The target was a DUF4268 domain-containing protein from Cytophagales.

Target sequence: MKFISPSGSFEFSILGYGTKTTNWRERNNLLCQVSTIWRQQHDSQAAPLQTWEVGRLLSGLRSLWSKAANHVALTFSEPGLSLEATALPNDKYRLQIQLDHALTPVWHRYPDFPVELEMMLSRTQLQDAIRDLSGQLATYPER

Starting minibinder: SPPLSPRERERAVREQFAGFQPVRAALLDELHEHLPGFSGADEEALELRFYELAARALAEVRALGGRATLEDVEARFARAQRELLQ

Here is the predicted structure of the unmutated complex.
């Protein structure tokens, strides 16, 4: 799932399950990757999430696209990641992403403060993100 | 007002920074809407200024150390907000 702005980009990917164990406490751990570009500087960080947390993100984005909600705010068991999305007039969407703590990009010069990313999406861009995230989660379903 | 503990001071700074972000977002929206030549390079410059002002406010709070009050933190970030809008 990738978003591009004039100042940079944000990408979220599921790399796989976090462990090979069938342990019920850990079998839904995902190893995810958060990748950013700012002023042509690149960063990638591992973001451990649960299958159901990615499912919650997907459901939130779907609710915005379907107009069932006007605002979604998501936090995760990974405290360095949070996401807000707001429906705007004319089928536009404001996406606000916070990266902090272990997810702080190496290009960020102010580590005492989180990175705040803002992206403006069209309805088609939101739909493409939903489709991509749905496909990724289908490869690594809750089990 | 009483001086903040180290934990209270960190929390107050983080809360003030969180309040500073909507100001930055509103300014970006206004500049995009009213300045046809406002480019990605201008956004990058504004982002850098935003963080520079926040970092200066934090440095001033840290210089007060154990004497810092909630009002001290708030005043520094209020000034940072005013300077961003210039």
């Amino acid at each position: 799932m990738k978003f591009i702005s004039p100042s940079g980009s944000f990408e979220f990917s599921i790399l796989g399950y976090g462990t090979k164990t069938t342990n019920w406490r850990e079998r839904n751990n995902l190893l995810c990757q958060v990748s950013t570009i700012w002023r042509q500087q690149h960063d990638s960080q591992a973001a451990p999430l649960q299958t159901w947390e990615v499912g919650r993100l997907l459901s939130g984005l779907r609710s915005l696209w379907s107009k069932a909600a006007n605002h979604v705010a998501l936090t995760f068991s990974e405290p360095g990641l949070s996401l807000e999305a707001t429906a705007l007039p004319n089928d536009k969407y404001r996406l606000q992403i916070q990266l902090d703590h272990a997810l702080t990009p190496v290009w960020h010069r102010y580590p005492d403060f989180p990175v705040e990313l803002e992206m403006m999406l069209s309805r088609t861009q939101l739909q493409d993100a939903i489709r991509d995230l749905s496909g990724q989660l289908a490869t690594y379903p809750e089990r | 007002s009483p001086p903040l503990s180290p934990r209270e001071r960190e929390r107050a700074v983080r809360e003030q920074f969180a309040g500073f972000q909507p100001v930055r977002a509103a300014l970006l929206d206004e500049l995009h809407e009213h300045l046809p030549g406002f480019s990605g390079a201008d956004e990058e410059a504004l982002e850098l200024r935003f963080y520079e002002l926040a970092a200066r406010a934090l440095a001033e709070v840290r210089a007060l150390g154990g004497r810092a009050t909630l009002e001290d933190v708030e005043a520094r970030f209020a000034r940072a907000q005013r300077e961003l809008l210039q």

All structures and binding effects described here were computed, and none was measured.

## Candidate 1: position 51

Tyr51 to Leu, in the binder's second helix, was predicted to bind much worse than the starting design. The tyrosine had rested against the target's His108, Tyr110 and Phe113 and hydrogen-bonded to the backbone of its Pro114 and Glu116. Leucine has neither ring nor hydroxyl, so either loss could have mattered. The candidate could not be placed reliably on the target, and the start remained the running best.

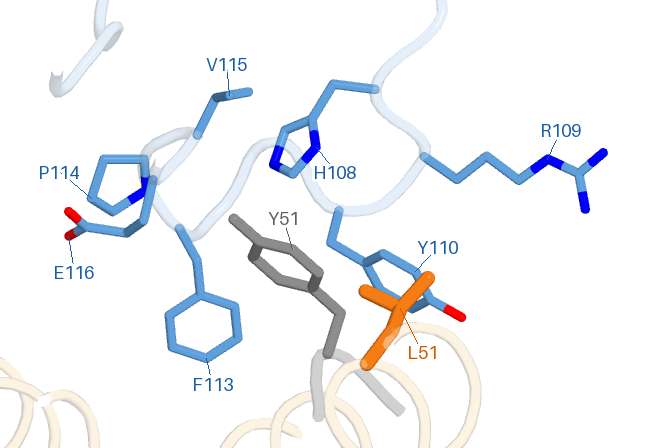
Tyr51 to Leu overlaid on the earlier pose, with the old side chain in gray, the new one in orange and target residues, including His108, Tyr110 and Phe113, in blue. The close-ups each come from a single predicted structure, whose polar contacts are dashed; a bond that most other predictions lack is treated as absent in the text.

## Candidate 2: position 52

Glu52 to Leu gave a predicted loss and was dropped. This second-helix glutamate had lain against the target's Tyr110, whereas the binding geometry with leucine was uncertain. A hydrophobic side chain might seem a natural neighbour for an aromatic ring, but the result suggested that this position preferred charge or polarity.

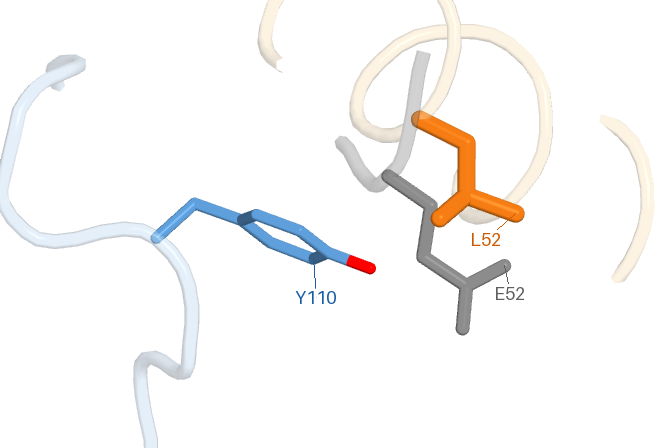
Glu52 to Leu beside the target's Tyr110.

## Candidate 3: positions 17, 24 and 47

Phe17 to Ile, Arg24 to Glu and Glu47 to Trp together made a much poorer predicted binder, and none was kept. In the first helix, Phe17 had pressed against the target's Phe113 and Pro114, and Arg24 had grazed its Glu116. Glu47, in the second helix, had met the target's Trp38. No dependable model of the complex emerged, and the effects of the lost ring, reversed charge and added bulk could not be separated.

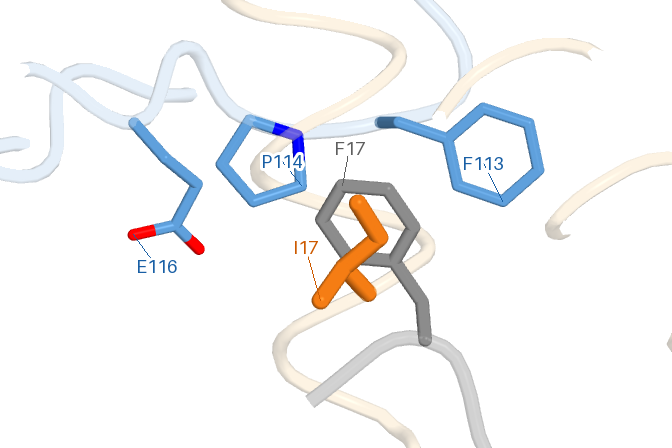
Phe17 to Ile overlaid on the earlier pose, near the target's Phe113, Pro114 and Glu116.

## Candidate 4: positions 17, 40 and 52

Combining Phe17 to Leu, Gly40 to Val and Glu52 to Val produced a large predicted loss, leaving the start in place. The edits replaced the ring facing the target's Phe113 and Pro114, a glycine just reaching its Pro6, and the glutamate beside its Tyr110. Where the new side chains would sit was unclear, and no single edit could be blamed.

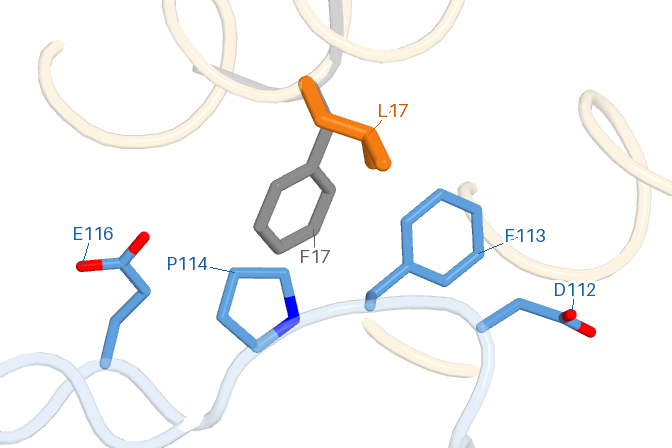
Phe17 to Leu on the earlier pose, with the target's Asp112, Phe113, Pro114 and Glu116.

## Candidate 5: position 40

Gly40 to Glu, in the second helix, was predicted to bind much better and became the running best. Glycine had only brushed the target's Pro6, while glutamate supplied a side chain that settled against it. That contact may have helped, as may glutamate's greater tendency to form a helix. The gain came even though the binder's Gln21 lost contact with the target's Glu116, and the binder's Glu47 with the target's Trp38.

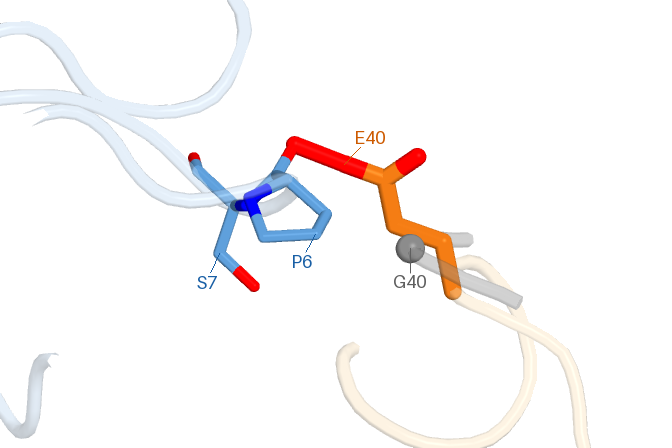
Gly40 to Glu next to the target's Pro6 and Ser7.

## Candidate 6: position 52

With Glu52 to Met, the candidate was a much poorer predicted binder than the new running best and was set aside. Glu52 had by now only skimmed the target's Tyr110, yet replacing it left the binder without a reliable placement. So faint a contact did not explain the loss. As with leucine, removing the charge or exposing a hydrophobic group may have been responsible.

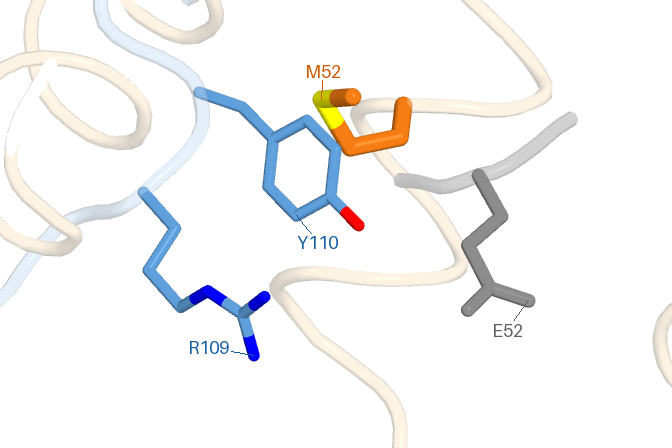
Glu52 to Met superimposed on the earlier pose, near the target's Arg109 and Tyr110.

## Candidate 7: position 25

Ala25 to Arg brought a predicted gain and was carried forward alongside Glu40. The alanine, in the first helix, had made no consistent contact with the target. Arginine reached the target's strands, lying against Gln96 and forming a salt bridge with Glu116. Its length and positive charge probably gave access to an acidic site beyond alanine's reach.

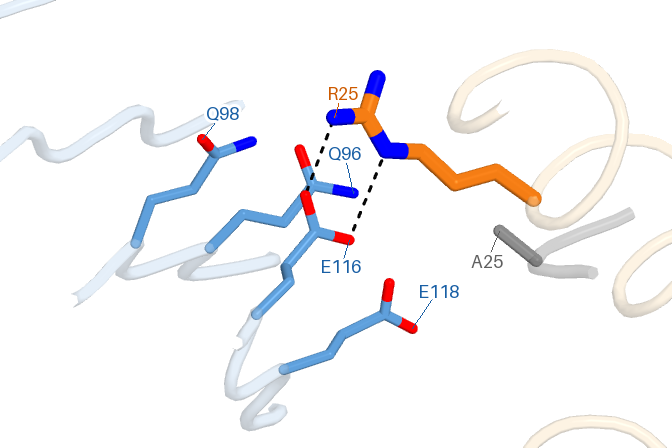
Ala25 to Arg facing the target's Gln96, Gln98, Glu116 and Glu118.

## Candidate 8: positions 14, 51 and 52

Arg14 to Leu, Tyr51 to Arg and Glu52 to Ala were together predicted to bind much worse and were discarded. Arg14, in the first helix, had formed a salt bridge with the target's Asp100 and a hydrogen bond to the backbone of its Asp112, neither possible for a leucine side chain. The candidate also gave up the ring beside the target's His108 and Tyr110 and the charge at binder position 52. Its placement was uncertain, and any of these changes could have contributed.

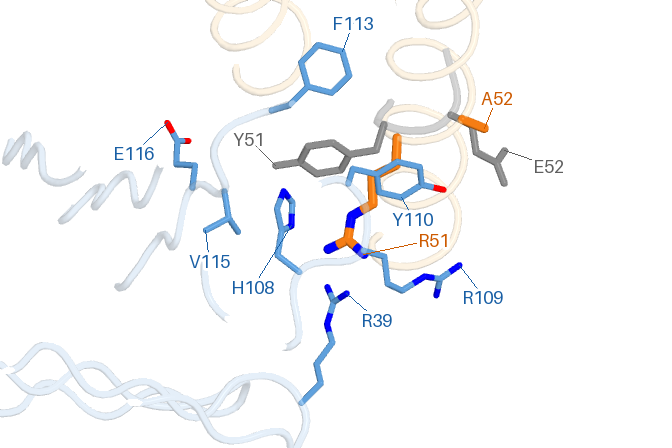
Tyr51 to Arg and Glu52 to Ala on the earlier pose, among target residues including His108, Arg109, Tyr110 and Phe113.

## Candidate 9: position 51

Tyr51 to Leu, now on the design carrying Glu40 and Arg25, gave a predicted loss and was not kept. Leucine still touched the target's Tyr110 but lacked the contact with its His108 and the hydrogen bond to its Pro114 backbone. Farther away, the binder's Asp29 lost its salt bridge with the target's Arg94. The smaller side chain seemed to fill this site only partly.

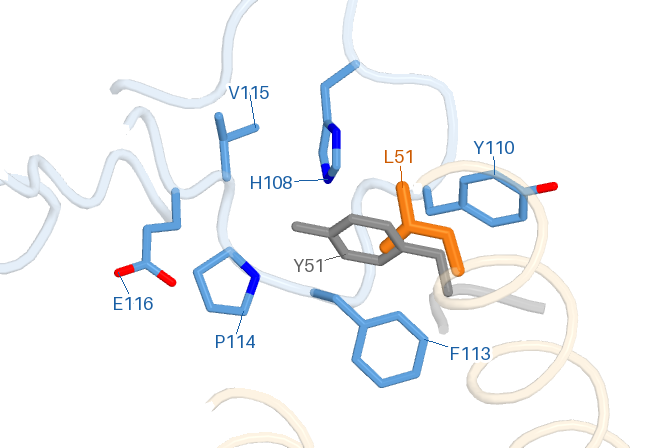
Tyr51 to Leu with target residues including His108, Tyr110, Phe113 and Pro114.

## Candidate 10: position 17

Phe17 to Trp made a much poorer predicted binder, so phenylalanine stayed. Both rings lay against the target's Phe113 and Pro114, and the contacts alone did not account for the difference. The larger indole may have fitted the space less well, since being aromatic was apparently not enough.

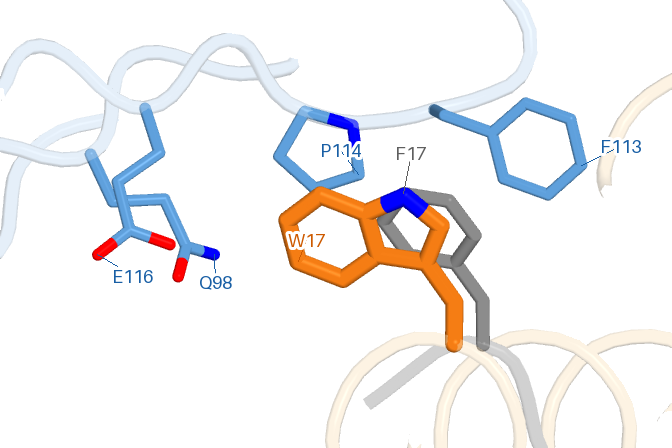
Phe17 to Trp beside the target's Gln98, Phe113, Pro114 and Glu116.

## Candidate 11: positions 17, 54 and 62

Phe17 to Val, Ala54 to Tyr and Arg62 to Asn led to a large predicted loss, and the running best stood. The binder's Phe17 and Ala54 had both touched the target's Phe113, from the first and second helices, while Arg62 had paired with the target's Asp112. The new complex could not be modelled with confidence. A gap at 17, crowding at 54 and the missing charge at 62 were all plausible causes.

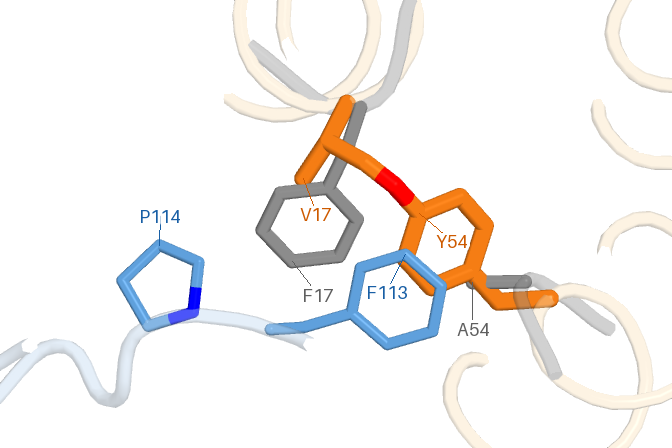
Phe17 to Val and Ala54 to Tyr overlaid on the earlier pose, around the target's Phe113 and Pro114.

## Candidate 12: position 44

Glu44 to Ile left predicted binding about the same, and the running best was unchanged. The second-helix glutamate had lain along the target's Arg39 and formed a salt bridge with it. Isoleucine gave up the charge pairing but touched both Arg39 and the neighbouring Trp38, so nonpolar contact may have made up for the lost bridge.

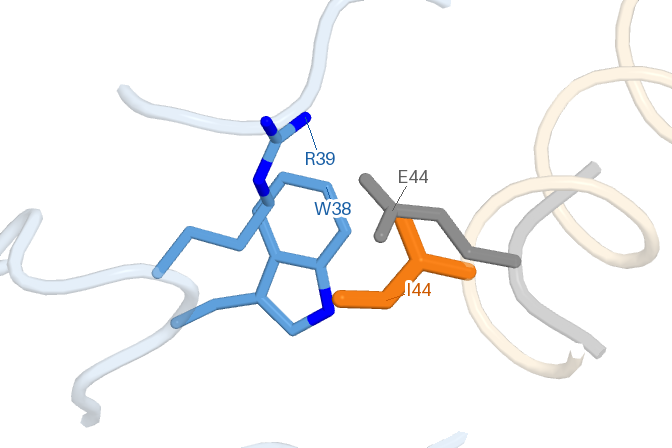
Glu44 to Ile against the target's Trp38 and Arg39.

## Candidate 13: positions 17, 51 and 52

The candidate with Phe17 to Val, Tyr51 to Thr and Glu52 to Phe was predicted to bind much worse and went no further. Short, branched side chains replaced the rings that had met the target's His108, Tyr110, Phe113 and Pro114, and position 52 lost its charge. No trustworthy arrangement was obtained. Valine and threonine also suit helices poorly, which may have added to the cost.

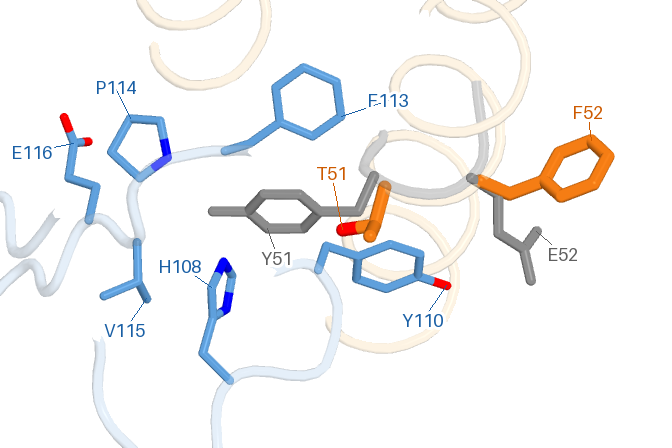
Tyr51 to Thr and Glu52 to Phe on the earlier pose, near target residues including His108, Tyr110 and Phe113.

## Candidate 14: position 51

Tyr51 to Phe was predicted to bind about as well as the running best, which kept its tyrosine. Phenylalanine lost the hydrogen bond to the target's Pro114 backbone but held on to its His108 and Tyr110 and also touched its Phe113. The binder's Arg25 gained close contact with the target's Glu116. Set beside the leucine results, this suggested that the ring mattered more than the hydroxyl.

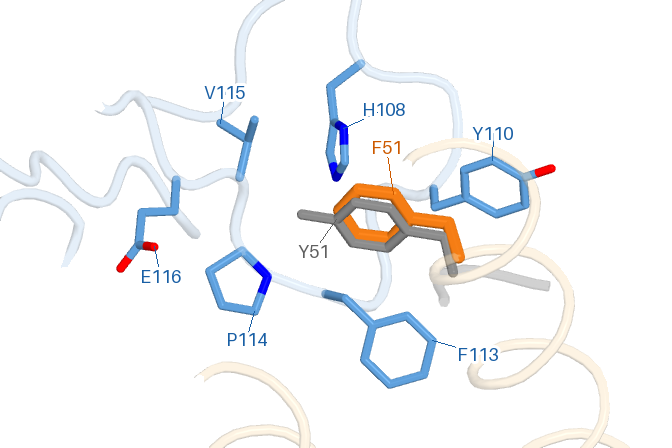
Tyr51 to Phe among target residues including His108, Tyr110, Phe113 and Pro114.

## Candidate 15: positions 32, 44 and 48

His32 to Arg, Glu44 to Ile and Leu48 to Glu together made a better predicted binder, which became the running best. In the first helix, His32 had lacked a steady partner, whereas Arg32 formed a salt bridge with the target's Glu118. In the second, Leu48 had scarcely reached the target's Tyr110, while Glu48 lay against that residue, hydrogen-bonded to it and paired with the adjacent Arg109.

Ile44 stayed against the target's Arg39 without a salt bridge, and the binder's Val13 came into contact with the target's Phe113. Because Glu44 to Ile alone had been neutral, the new charge pairs were the likelier source of the gain, though neither was tested separately.

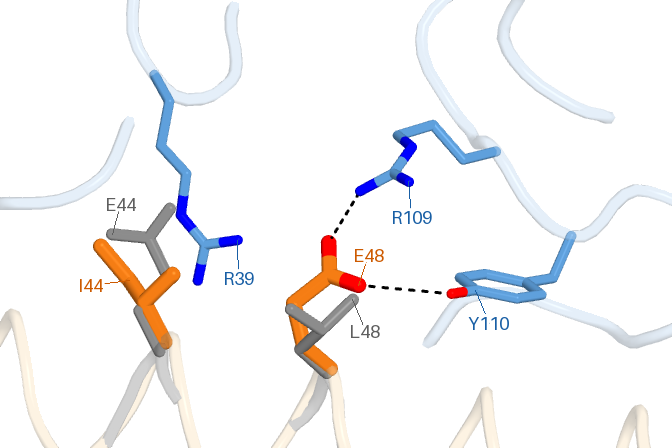
Leu48 to Glu and Glu44 to Ile with the target's Arg39, Arg109 and Tyr110.

## Candidate 16: position 44

Ile44 to Val brought no clear predicted gain or loss, and isoleucine was retained. Valine touched the target's Trp38 where isoleucine had touched its Arg39. Together with the earlier exchange of glutamate for isoleucine, this pointed to a tolerant position.

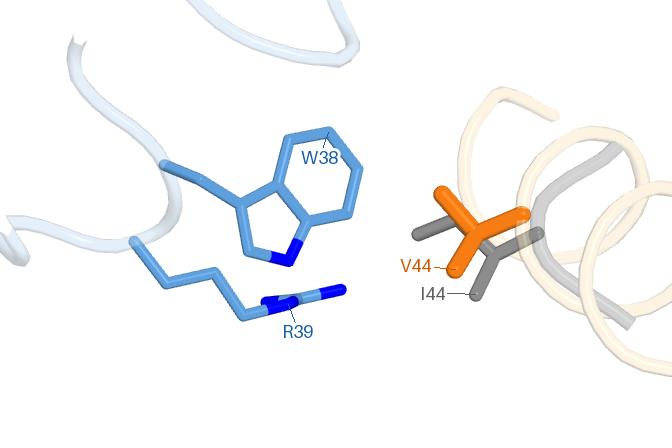
Ile44 to Val beside the target's Trp38 and Arg39.

## Candidate 17: positions 17, 44 and 52

Phe17 to Leu, Ile44 to Glu and Glu52 to Val gave a large predicted loss and were not adopted. Leu17 still met the target's Phe113 and Pro114, Glu44 restored the salt bridge with the target's Arg39, and Val52, like the glutamate, hardly reached the target's Tyr110. However, the binder's Val13 and its third-helix Phe77 both lost contact with Phe113. Looser packing around that ring may have contributed, but so may the loss of Glu52.

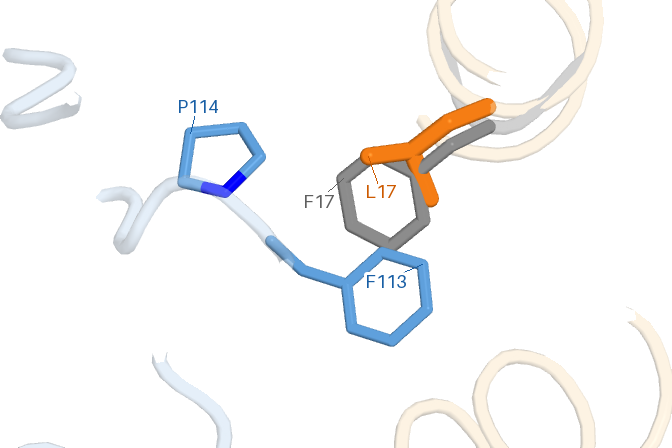
Phe17 to Leu against the target's Phe113 and Pro114.

## The overall best and the target's preferences

Candidate 15 was the best design overall and was predicted to bind much better than the start. It carried Ala25 to Arg, His32 to Arg, Gly40 to Glu, Glu44 to Ile and Leu48 to Glu.

Final minibinder: SPPLSPRERERAVREQFAGFQPVRRALLDELREHLPGFSEADEIALEERFYELAARALAEVRALGGRATLEDVEARFARAQRELLQ

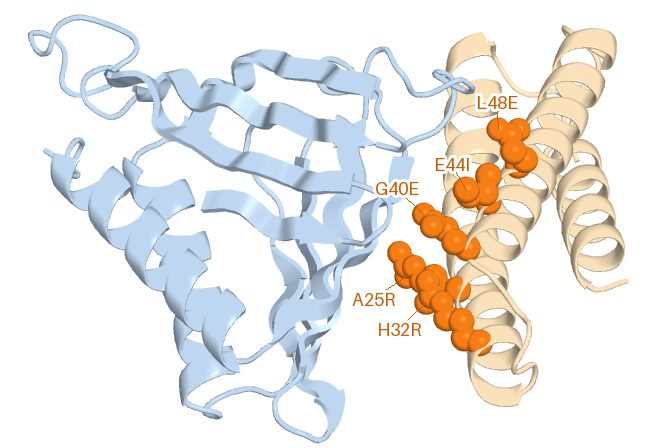
The whole final complex, with the target in pale blue, the binder in pale orange and side chains that differ from the start as orange spheres.

The predictions favored a close nonpolar fit around the target's loop from His108 to Pro114. Its Phe113 was surrounded by the binder's Val13, Phe17, Tyr51, Ala54, Leu58 and Phe77. Position 51 did best with an aromatic ring, either tyrosine or phenylalanine. Position 17 did best with phenylalanine, although smaller residues there were tried only alongside other edits.

Around that core, the predictions favored complementary charges. The binder's Arg24 and Arg25 paired with the target's Glu116, and its Arg14, Arg32 and Arg62 with the target's Asp100, Glu118 and Asp112, respectively. The binder's Asp29, Glu47 and Glu48 likewise met the target's Arg94, Arg39 and Arg109. Of these binder residues, only Arg25 had its benefit isolated. Glutamate was also strongly preferred to glycine at binder position 40, where it hydrogen-bonded to the target's Ser7 in the final model, while position 44 accepted glutamate, isoleucine or valine.

The binder edits to avoid, on these predictions, were tryptophan at 17, leucine at 51 and hydrophobic replacements for Glu52, a residue that appeared to matter more than its slight contact with the target suggested.